User: A phenylalanine on a helix of ubiquinol-cytochrome c reductase subunit 7 lies at the centre of the site this nanobody covers.

The target is: MSRLADFCQKVPGLRGFYNFLARVHLRGVEKELRKYGLRYDDLLNEQDPDVKQAIEMLPEHEKQLRAKRFIRAFDLSMKKTQLPEEIAQKEDIWNPYLRSRIQLIRRERHRNETYK

The starting nanobody is: QLQLQESGPGLVKPSETLSLTCTVSGGSSSPYLYYDGWIRQPPGKGLEWIGHISSSGTTYYNPSLENRVTISVDTSKNQFSLKLSSVTAADTAVYYCARLEFIYFGGRMFDYRGQGTLVTVSS

In silico complex, binder last:
């Protein structure tokens, strides 16, 4: 969080305003992702060891679906087009399929390091 | 105005390795995260994703290509490449390089593609 965001969270009136602006931003991100049929977690930084491990932990079916989302996104890019609205609205953009696994990986590492 | 340009031989003999390079040129404002990839279109067929490499260097390949694919990056030359080994006539296609950039604070994505290059596999 930015230092401005931290300040807004501490001041009652500004807290509500900051939360509104954050929602507007996230709606914009969601709209862009829907155009290409991508999920937020598809775009996590794969060089992060925890992200890389989380991807490797995915069931093979989910790895294949993830790959198909990238194929579709590149296809739409090559055609300069977007997903039809009916299909775009069905995509589970915010599904934390990697973030949930990353959280587990990090908690397990912390526990193991605490009792060396 | 980021531009992508494919280069490489247009004719490859069966059993040899198809090798293409994509040169990325032009200014970009600071891509937060991007994926560089290769897509192909065999004659009379739809587009087929070959693989991609993330800005962090992680690669993913289409399983149907049976690990014949290698994608690599030369950051000093702003290039990324495709090698497809043991080619057959089925690998004849128009090959495209592409980049998908994500600008975090704008919530915007930018897609860029090359013009495509025909690679024919023939003796």
């Amino acid at each position: 969080m930015s230092r401005l965001a931290d300040f807004c969270q501490k001041v009652p009136g500004l807290r509500g305003f900051y939360n509104f602006l954050a929602r507007v931003h996230l709606r914009g991100v969601e709209k862009e992702l829907r155009k290409y049929g991508l999920r937020y977690d598809d775009l996590l930084n794969e060089q992060d060891p925890d992200v890389k491990q989380a991807i490797e932990m995915l069931p093979e079916h989910e790895k294949q679906l993830r790959a198909k989302r990238f194929i579709r996104a590149f296809d739409l890019s090559m055609k300069k087009t977007q997903l039809p609205e009916e299909i775009a609205q069905k995509e589970d953009i915010w599904n934390p399929y990697l973030r949930s696994r990353i959280q587990l990986i990090r908690r397990e590492r912390h526990r193991n390091e605490t009792y060396k | 105005q980021l531009q992508l340009q494919e280069s490489g031989p247009g004719l490859v003999k069966p059993s040899e390795t198809l090798s293409l390079t994509c040169t990325v040129s032009g200014g970009s404002s600071s891509p937060y995260l991007y994926y560089d990839g290769w897509i192909r279109q065999p004659p009379g067929k739809g587009l087929e994703w070959i693989g991609h490499i993330s800005s962090s260097g992680t690669t993913y390949y289409n399983p149907s290509l049976e690990n014949r694919v290698t994608i690599s990056v030369d950051t000093s030359k702003n290039q990324f490449s495709l090698k497809l080994s043991s080619v057959t006539a089925a690998d004849t296609a128009v090959y495209y390089c592409a980049r998908l950039e994500f600008i975090y604070f704008g919530g915007r994505m930018f897609d860029y593609r090359g013009q495509g290059t025909l690679v024919t596999v023939s003796s």

How do they meet?

Expert: All structures and binding changes here are computed, not measured. With each chain numbered sequentially, that phenylalanine is target F74, surrounded by binder Y35, W49, H52, A98 and L100.

User: Binder D111, in CDR3, touches and hydrogen-bonds to target S77. What is the net effect of D111N on binding?

Expert: A predicted net gain, making this the running best. N111 keeps both contacts, and binder Y60 now meets target F70. A neutral amide may be easier to bury here than a charge.

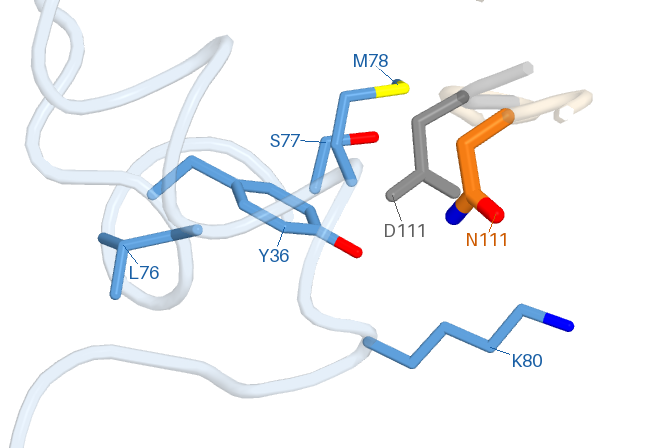
D111N near target S77 and M78, with the old side chain gray, the new one orange and target residues blue. Each close-up shows one of several predicted models, with close polar atoms joined by dashes; the text counts only contacts that most of the models share.

User: Binder F105, in CDR3, has no consistent target contact. Any binding penalty from F105L?

Expert: None predicted, and no bonus either, so F105 stays. L105 hydrogen-bonds to target H25 through its own backbone, which apparently adds little.

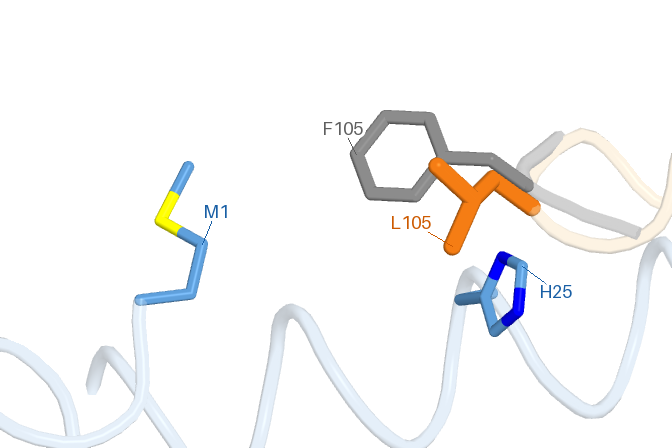
F105L with target M1 and H25.

User: Binder G37, in CDR1, only grazes target F74. Is the interaction likely to be reinforced by G37W?

Expert: Yes, greatly reinforced in the prediction, and the change is kept. W37 lies against target F70, I71 and F74, its broad ring probably filling a hydrophobic gap. The binder repositions, gaining contacts that include a hydrogen bond from its S54 to target E46 and shedding a few others.

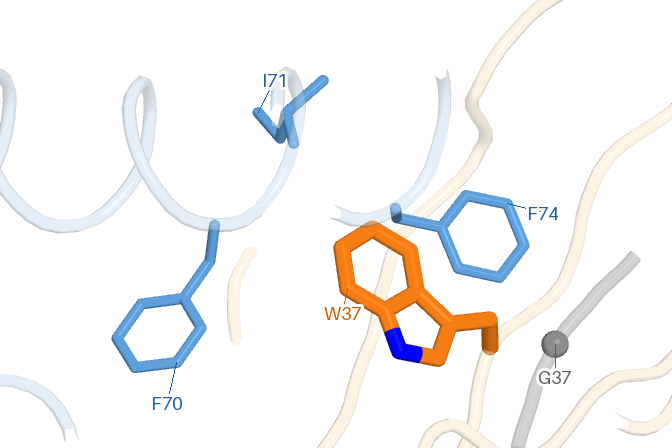
G37W with target F70, I71 and F74.

User: In CDR1, binder Y35 hydrogen-bonds to target E46 and rests against it and F70, while binder W37 covers target F70, I71 and F74. Does Y35L+W37G retain less affinity than the running best?

Expert: Yes, it is predicted to retain less, and is dropped. The pose moves, L35 touches target F70 and F74 without bonding to E46, and G37 hardly reaches F74. Lost polar contact and lost ring packing could both contribute.

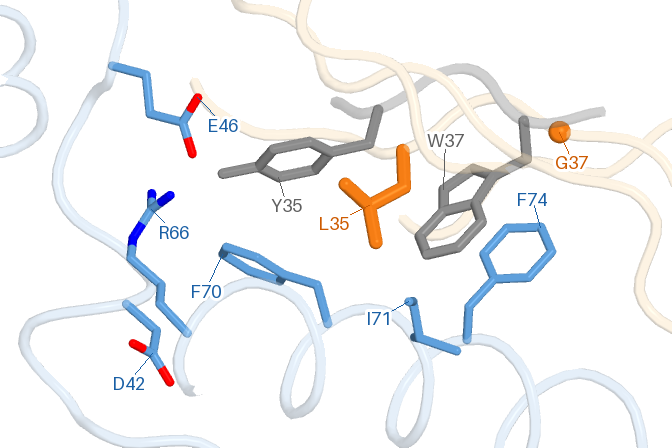
Y35L+W37G with target E46, F70, I71 and F74.

User: Binder N111 now sits against target F74, S77 and M78, hydrogen-bonding to S77 and the F74 backbone. How would binding shift with N111Y?

Expert: It would weaken, by the prediction, so N111 stays. Tyrosine touches the same residues without the hydrogen bonds, and binder I39 loses target M78. The spot seems to suit a compact polar group.

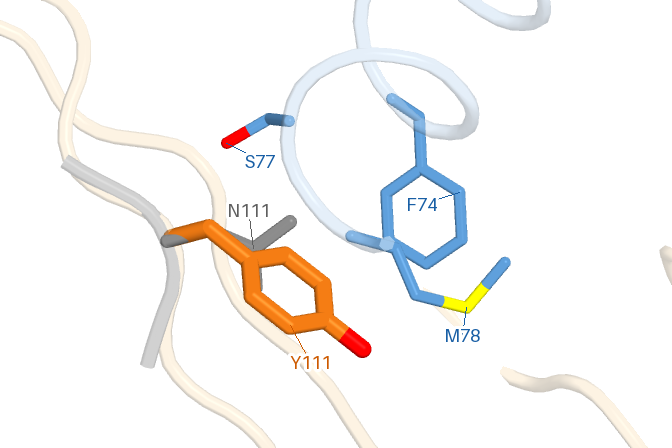
N111Y with target F74, S77 and M78.

User: In CDR2, binder S56 touches and hydrogen-bonds to target E46 and K52, while binder Y60 bonds to target R66 and touches A67. Say what S56N+Y60K does to the interaction.

Expert: It is predicted to loosen it severely, and the pair is discarded. No reliable binding arrangement emerges, so there are no contacts to interpret. Asparagine might crowd the serine's space, or lysine might repel target R66.

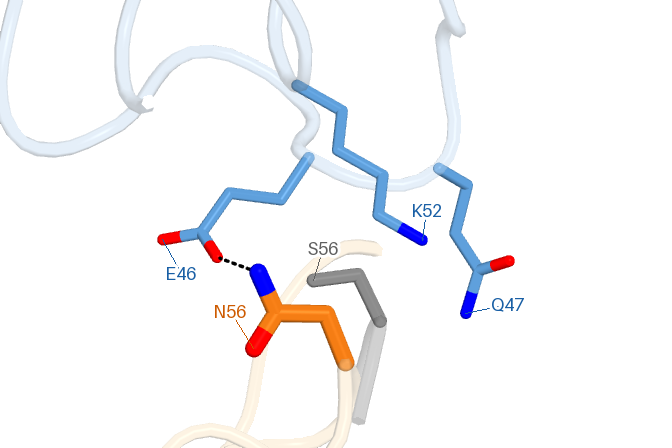
S56N with target E46, Q47 and K52.

User: Binder Y35 contacts target E46 and F70, and binder L100, in CDR3, leans on target F74. What is the net effect of Y35R+L100I?

Expert: A net loss in predicted binding, so neither is kept. I100 still meets target F74. R35 keeps target F70 and forms a salt bridge with E46, but lies near the target's positive R66. Repulsion may offset the bridge, and binder Y32, S56 and N111 also lose hydrogen bonds. This step cannot separate the two changes.

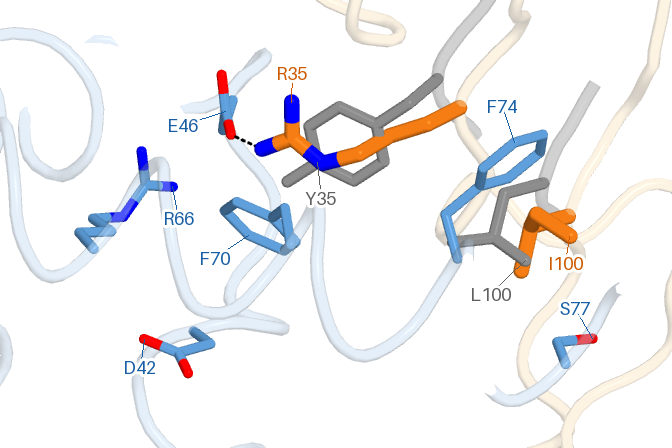
Y35R+L100I with target E46, R66, F70 and F74.

User: Binder M109, in CDR3, nestles against target Y36 and A73. Any binding penalty from M109Y?

Expert: Yes, a large predicted penalty, so M109 remains. The variant cannot be placed with confidence. Perhaps a rigid ring does not fit where flexible methionine does.

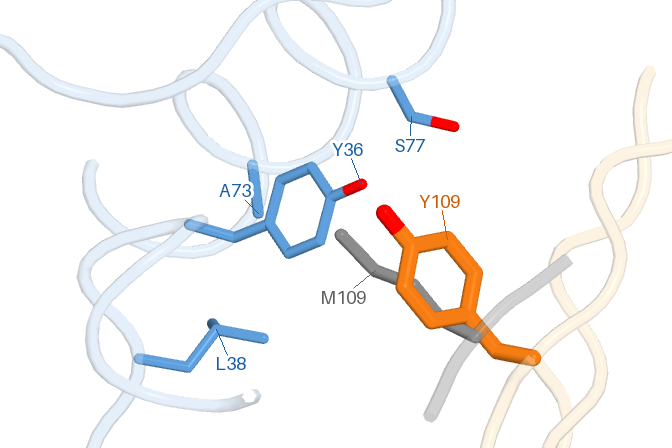
M109Y with target Y36, L38, A73 and S77.

User: Binder S56 bonds to target E46 and K52, and binder F102, in CDR3, rests on target L38 and L43. Is the interaction likely to be reinforced by S56F+F102Y?

Expert: No, it is expected to be badly undermined, and the running best stands. With no dependable pose, the cause is uncertain. Phenylalanine replaces a small hydrogen-bonding group with bulk, while tyrosine may push a hydroxyl against leucines.

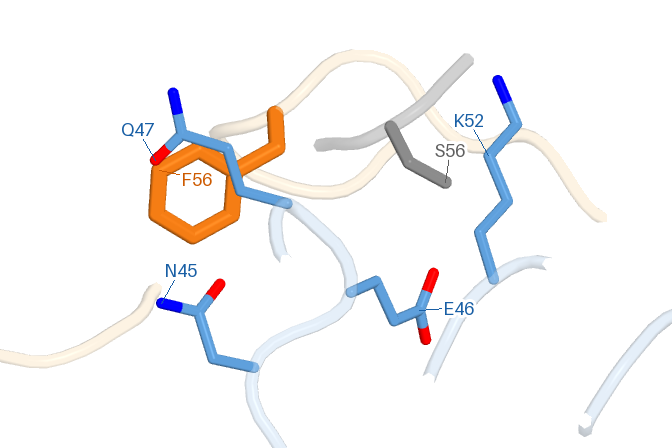
S56F with target N45, E46, Q47 and K52.

User: Binder S55, in CDR2, bonds through its backbone to target Q47, and binder F105 brushes target H25. Does S55Q+F105L retain less affinity than the running best?

Expert: No, it is predicted to hold more, and becomes the running best. Q55 touches and hydrogen-bonds to target Q47, L105 settles on target Y40 and L43, and binder L33 gains target N45. Glutamine's reach and leucine's fit may both help. F105L alone made no difference earlier, but that was before the pose moved, so neither gets sole credit.

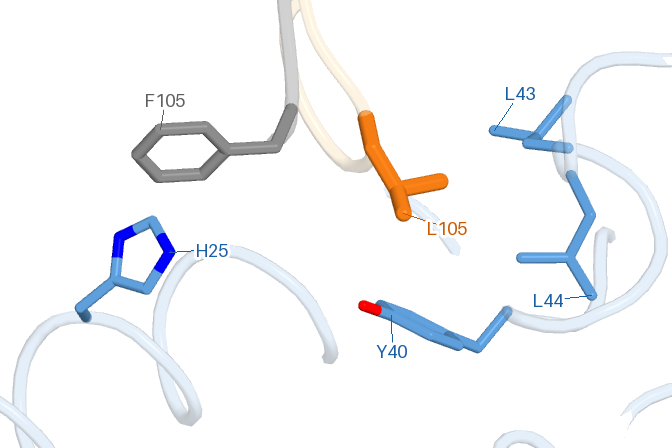
F105L with target H25, Y40, L43 and L44.

User: Binder Y35 still bonds to target E46 and lies against it and F70. How would binding shift with Y35H?

Expert: It is expected to weaken, so Y35 is retained. Histidine keeps the hydrogen bond and target F70 but no longer packs against E46, and several other contacts rearrange. The larger tyrosine probably fills this space better.

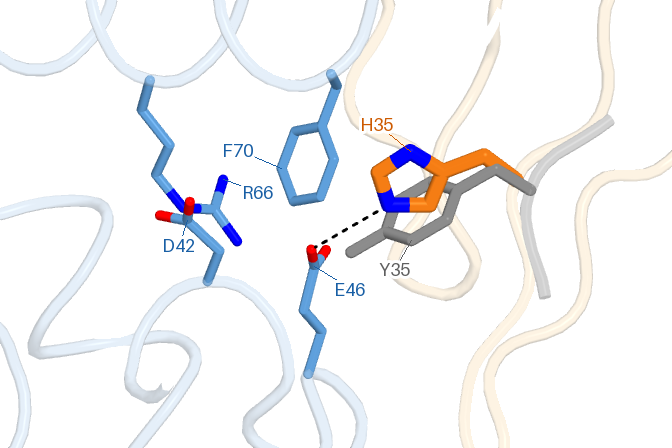
Y35H with target D42, E46, R66 and F70.

User: Binder L105 touches target Y40 and L43. Say what L105V does to the interaction.

Expert: Nothing notable; the modelled interaction holds, and L105 stays. The shorter valine keeps target Y40 but not L43, suggesting that this particular L43 contact is dispensable.

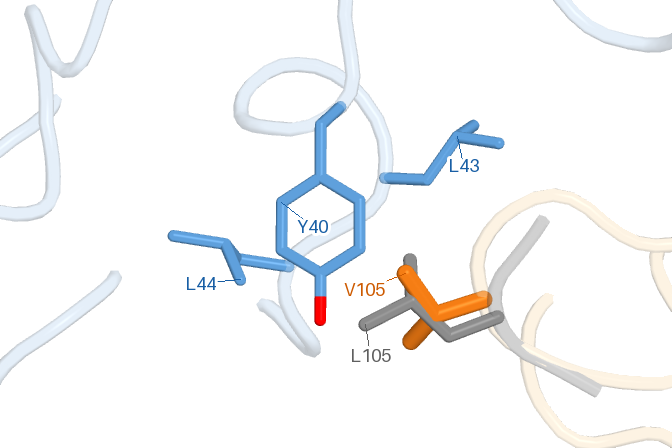
L105V with target Y40, L43 and L44.

User: Binder W37 spans target F70, I71 and F74. What is the net effect of W37G alone?

Expert: A large net loss in computed binding, so W37 stays. Glycine scarcely reaches target F74, and binder Y32 loses its hydrogen bonds to the backbone of target L43 and N45. Binder Y35, W49 and H52 pick up contacts on the vacated patch but apparently cannot replace the tryptophan.

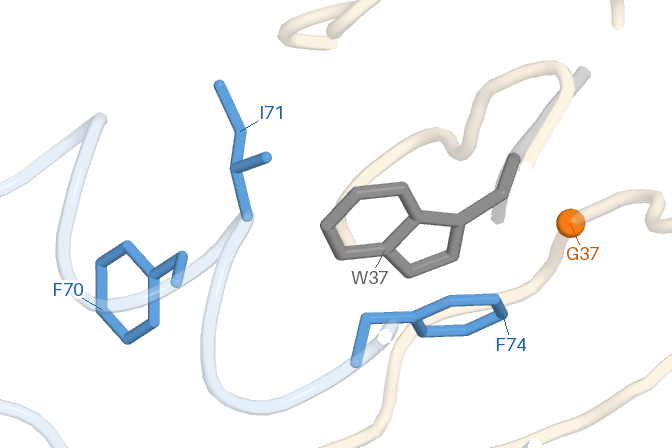
W37G with target F70, I71 and F74.

User: Binder G106, in CDR3, skims target V29, E32 and L43. Any binding penalty from G106S?

Expert: Neither penalty nor bonus is predicted, so G106 remains. Serine only brushes target V29 and E32, probably too lightly to matter. Other contacts shuffle, including loss of the bond from binder Q55 to target Q47.

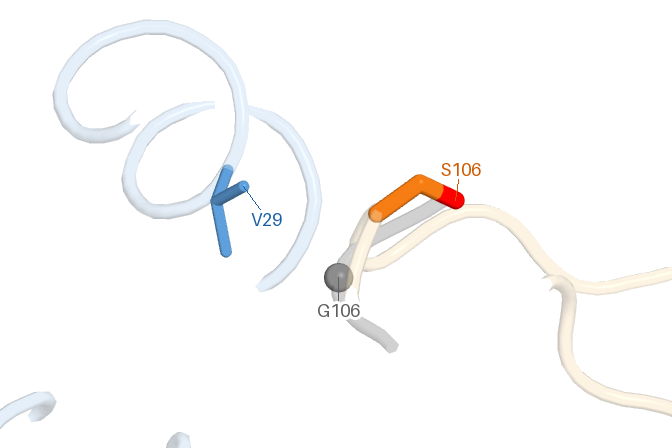
G106S with target V29.

User: Binder R108, in CDR3, has only glancing contact with target E32. Is the interaction likely to be reinforced by R108E?

Expert: No, the prediction leaves it as is, and the change is not adopted. Glutamate is just as marginal to target E32, which may be why reversing the charge costs nothing evident.

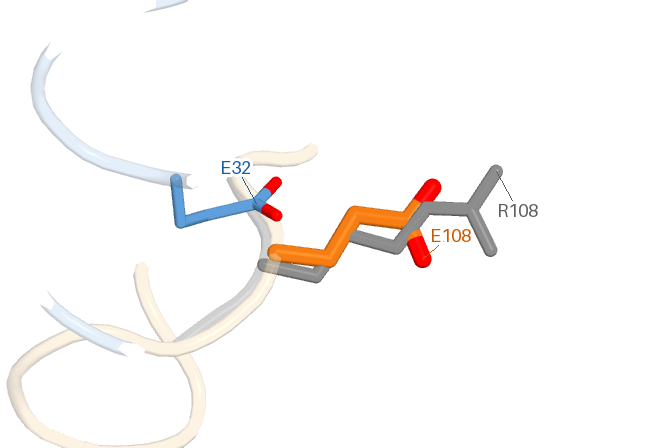
R108E with target E32.

User: At that same lightly touching arginine, does R108K retain less affinity than the running best?

Expert: No, predicted affinity is about the same, and R108 stays. Lysine also hardly meets target E32. As with glutamate, binder Y60 gains a hydrogen bond to target R66 without apparent benefit. Charge seems unimportant at position 108.

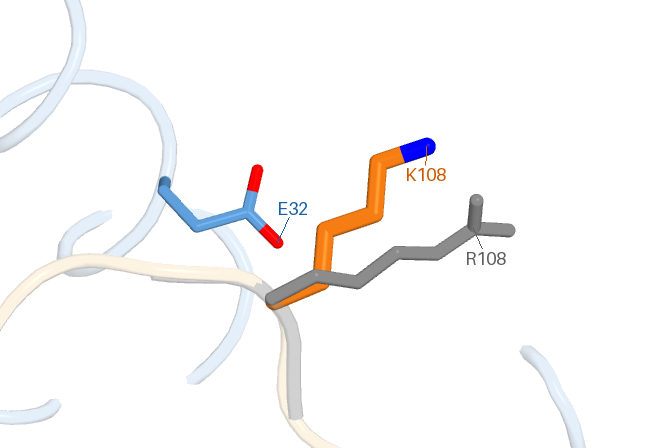
R108K with target E32.

User: Which design is best overall?

Expert: The one carrying G37W+S55Q+F105L+D111N, which has a confidently modelled interface and is predicted to bind far better than the start.

Its sequence is: QLQLQESGPGLVKPSETLSLTCTVSGGSSSPYLYYDWWIRQPPGKGLEWIGHISQSGTTYYNPSLENRVTISVDTSKNQFSLKLSSVTAADTAVYYCARLEFIYLGGRMFNYRGQGTLVTVSS

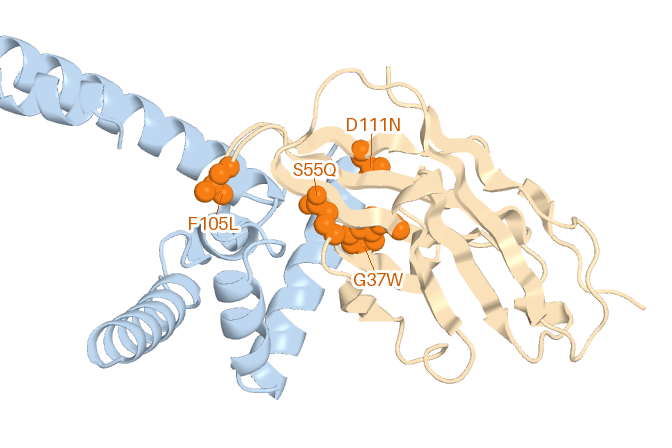
The whole final complex, with the target pale blue, the binder pale orange and side chains that differ from the start as orange spheres.

User: What does this target want from a binder?

Expert: The predictions favor a large aromatic residue, tryptophan, at binder position 37, covering target F70, I71 and F74. They prefer tyrosine at 35, which combines packing with a hydrogen bond to target E46, and a compact neutral amide at 111, bonding to target S77 and the F74 backbone. Flexible methionine suits binder position 109, and glutamine at 55 with leucine at 105 is favored as a pair, though valine serves at 105 too.

They disfavor glycine at binder position 37, histidine at 35 and tyrosine at 109 or 111. Binder S56, Y60 and F102 are safest left alone, although that evidence comes only from paired changes. Binder positions 106 and 108 hardly engage the target and tolerate the changes tried, with no predicted gain.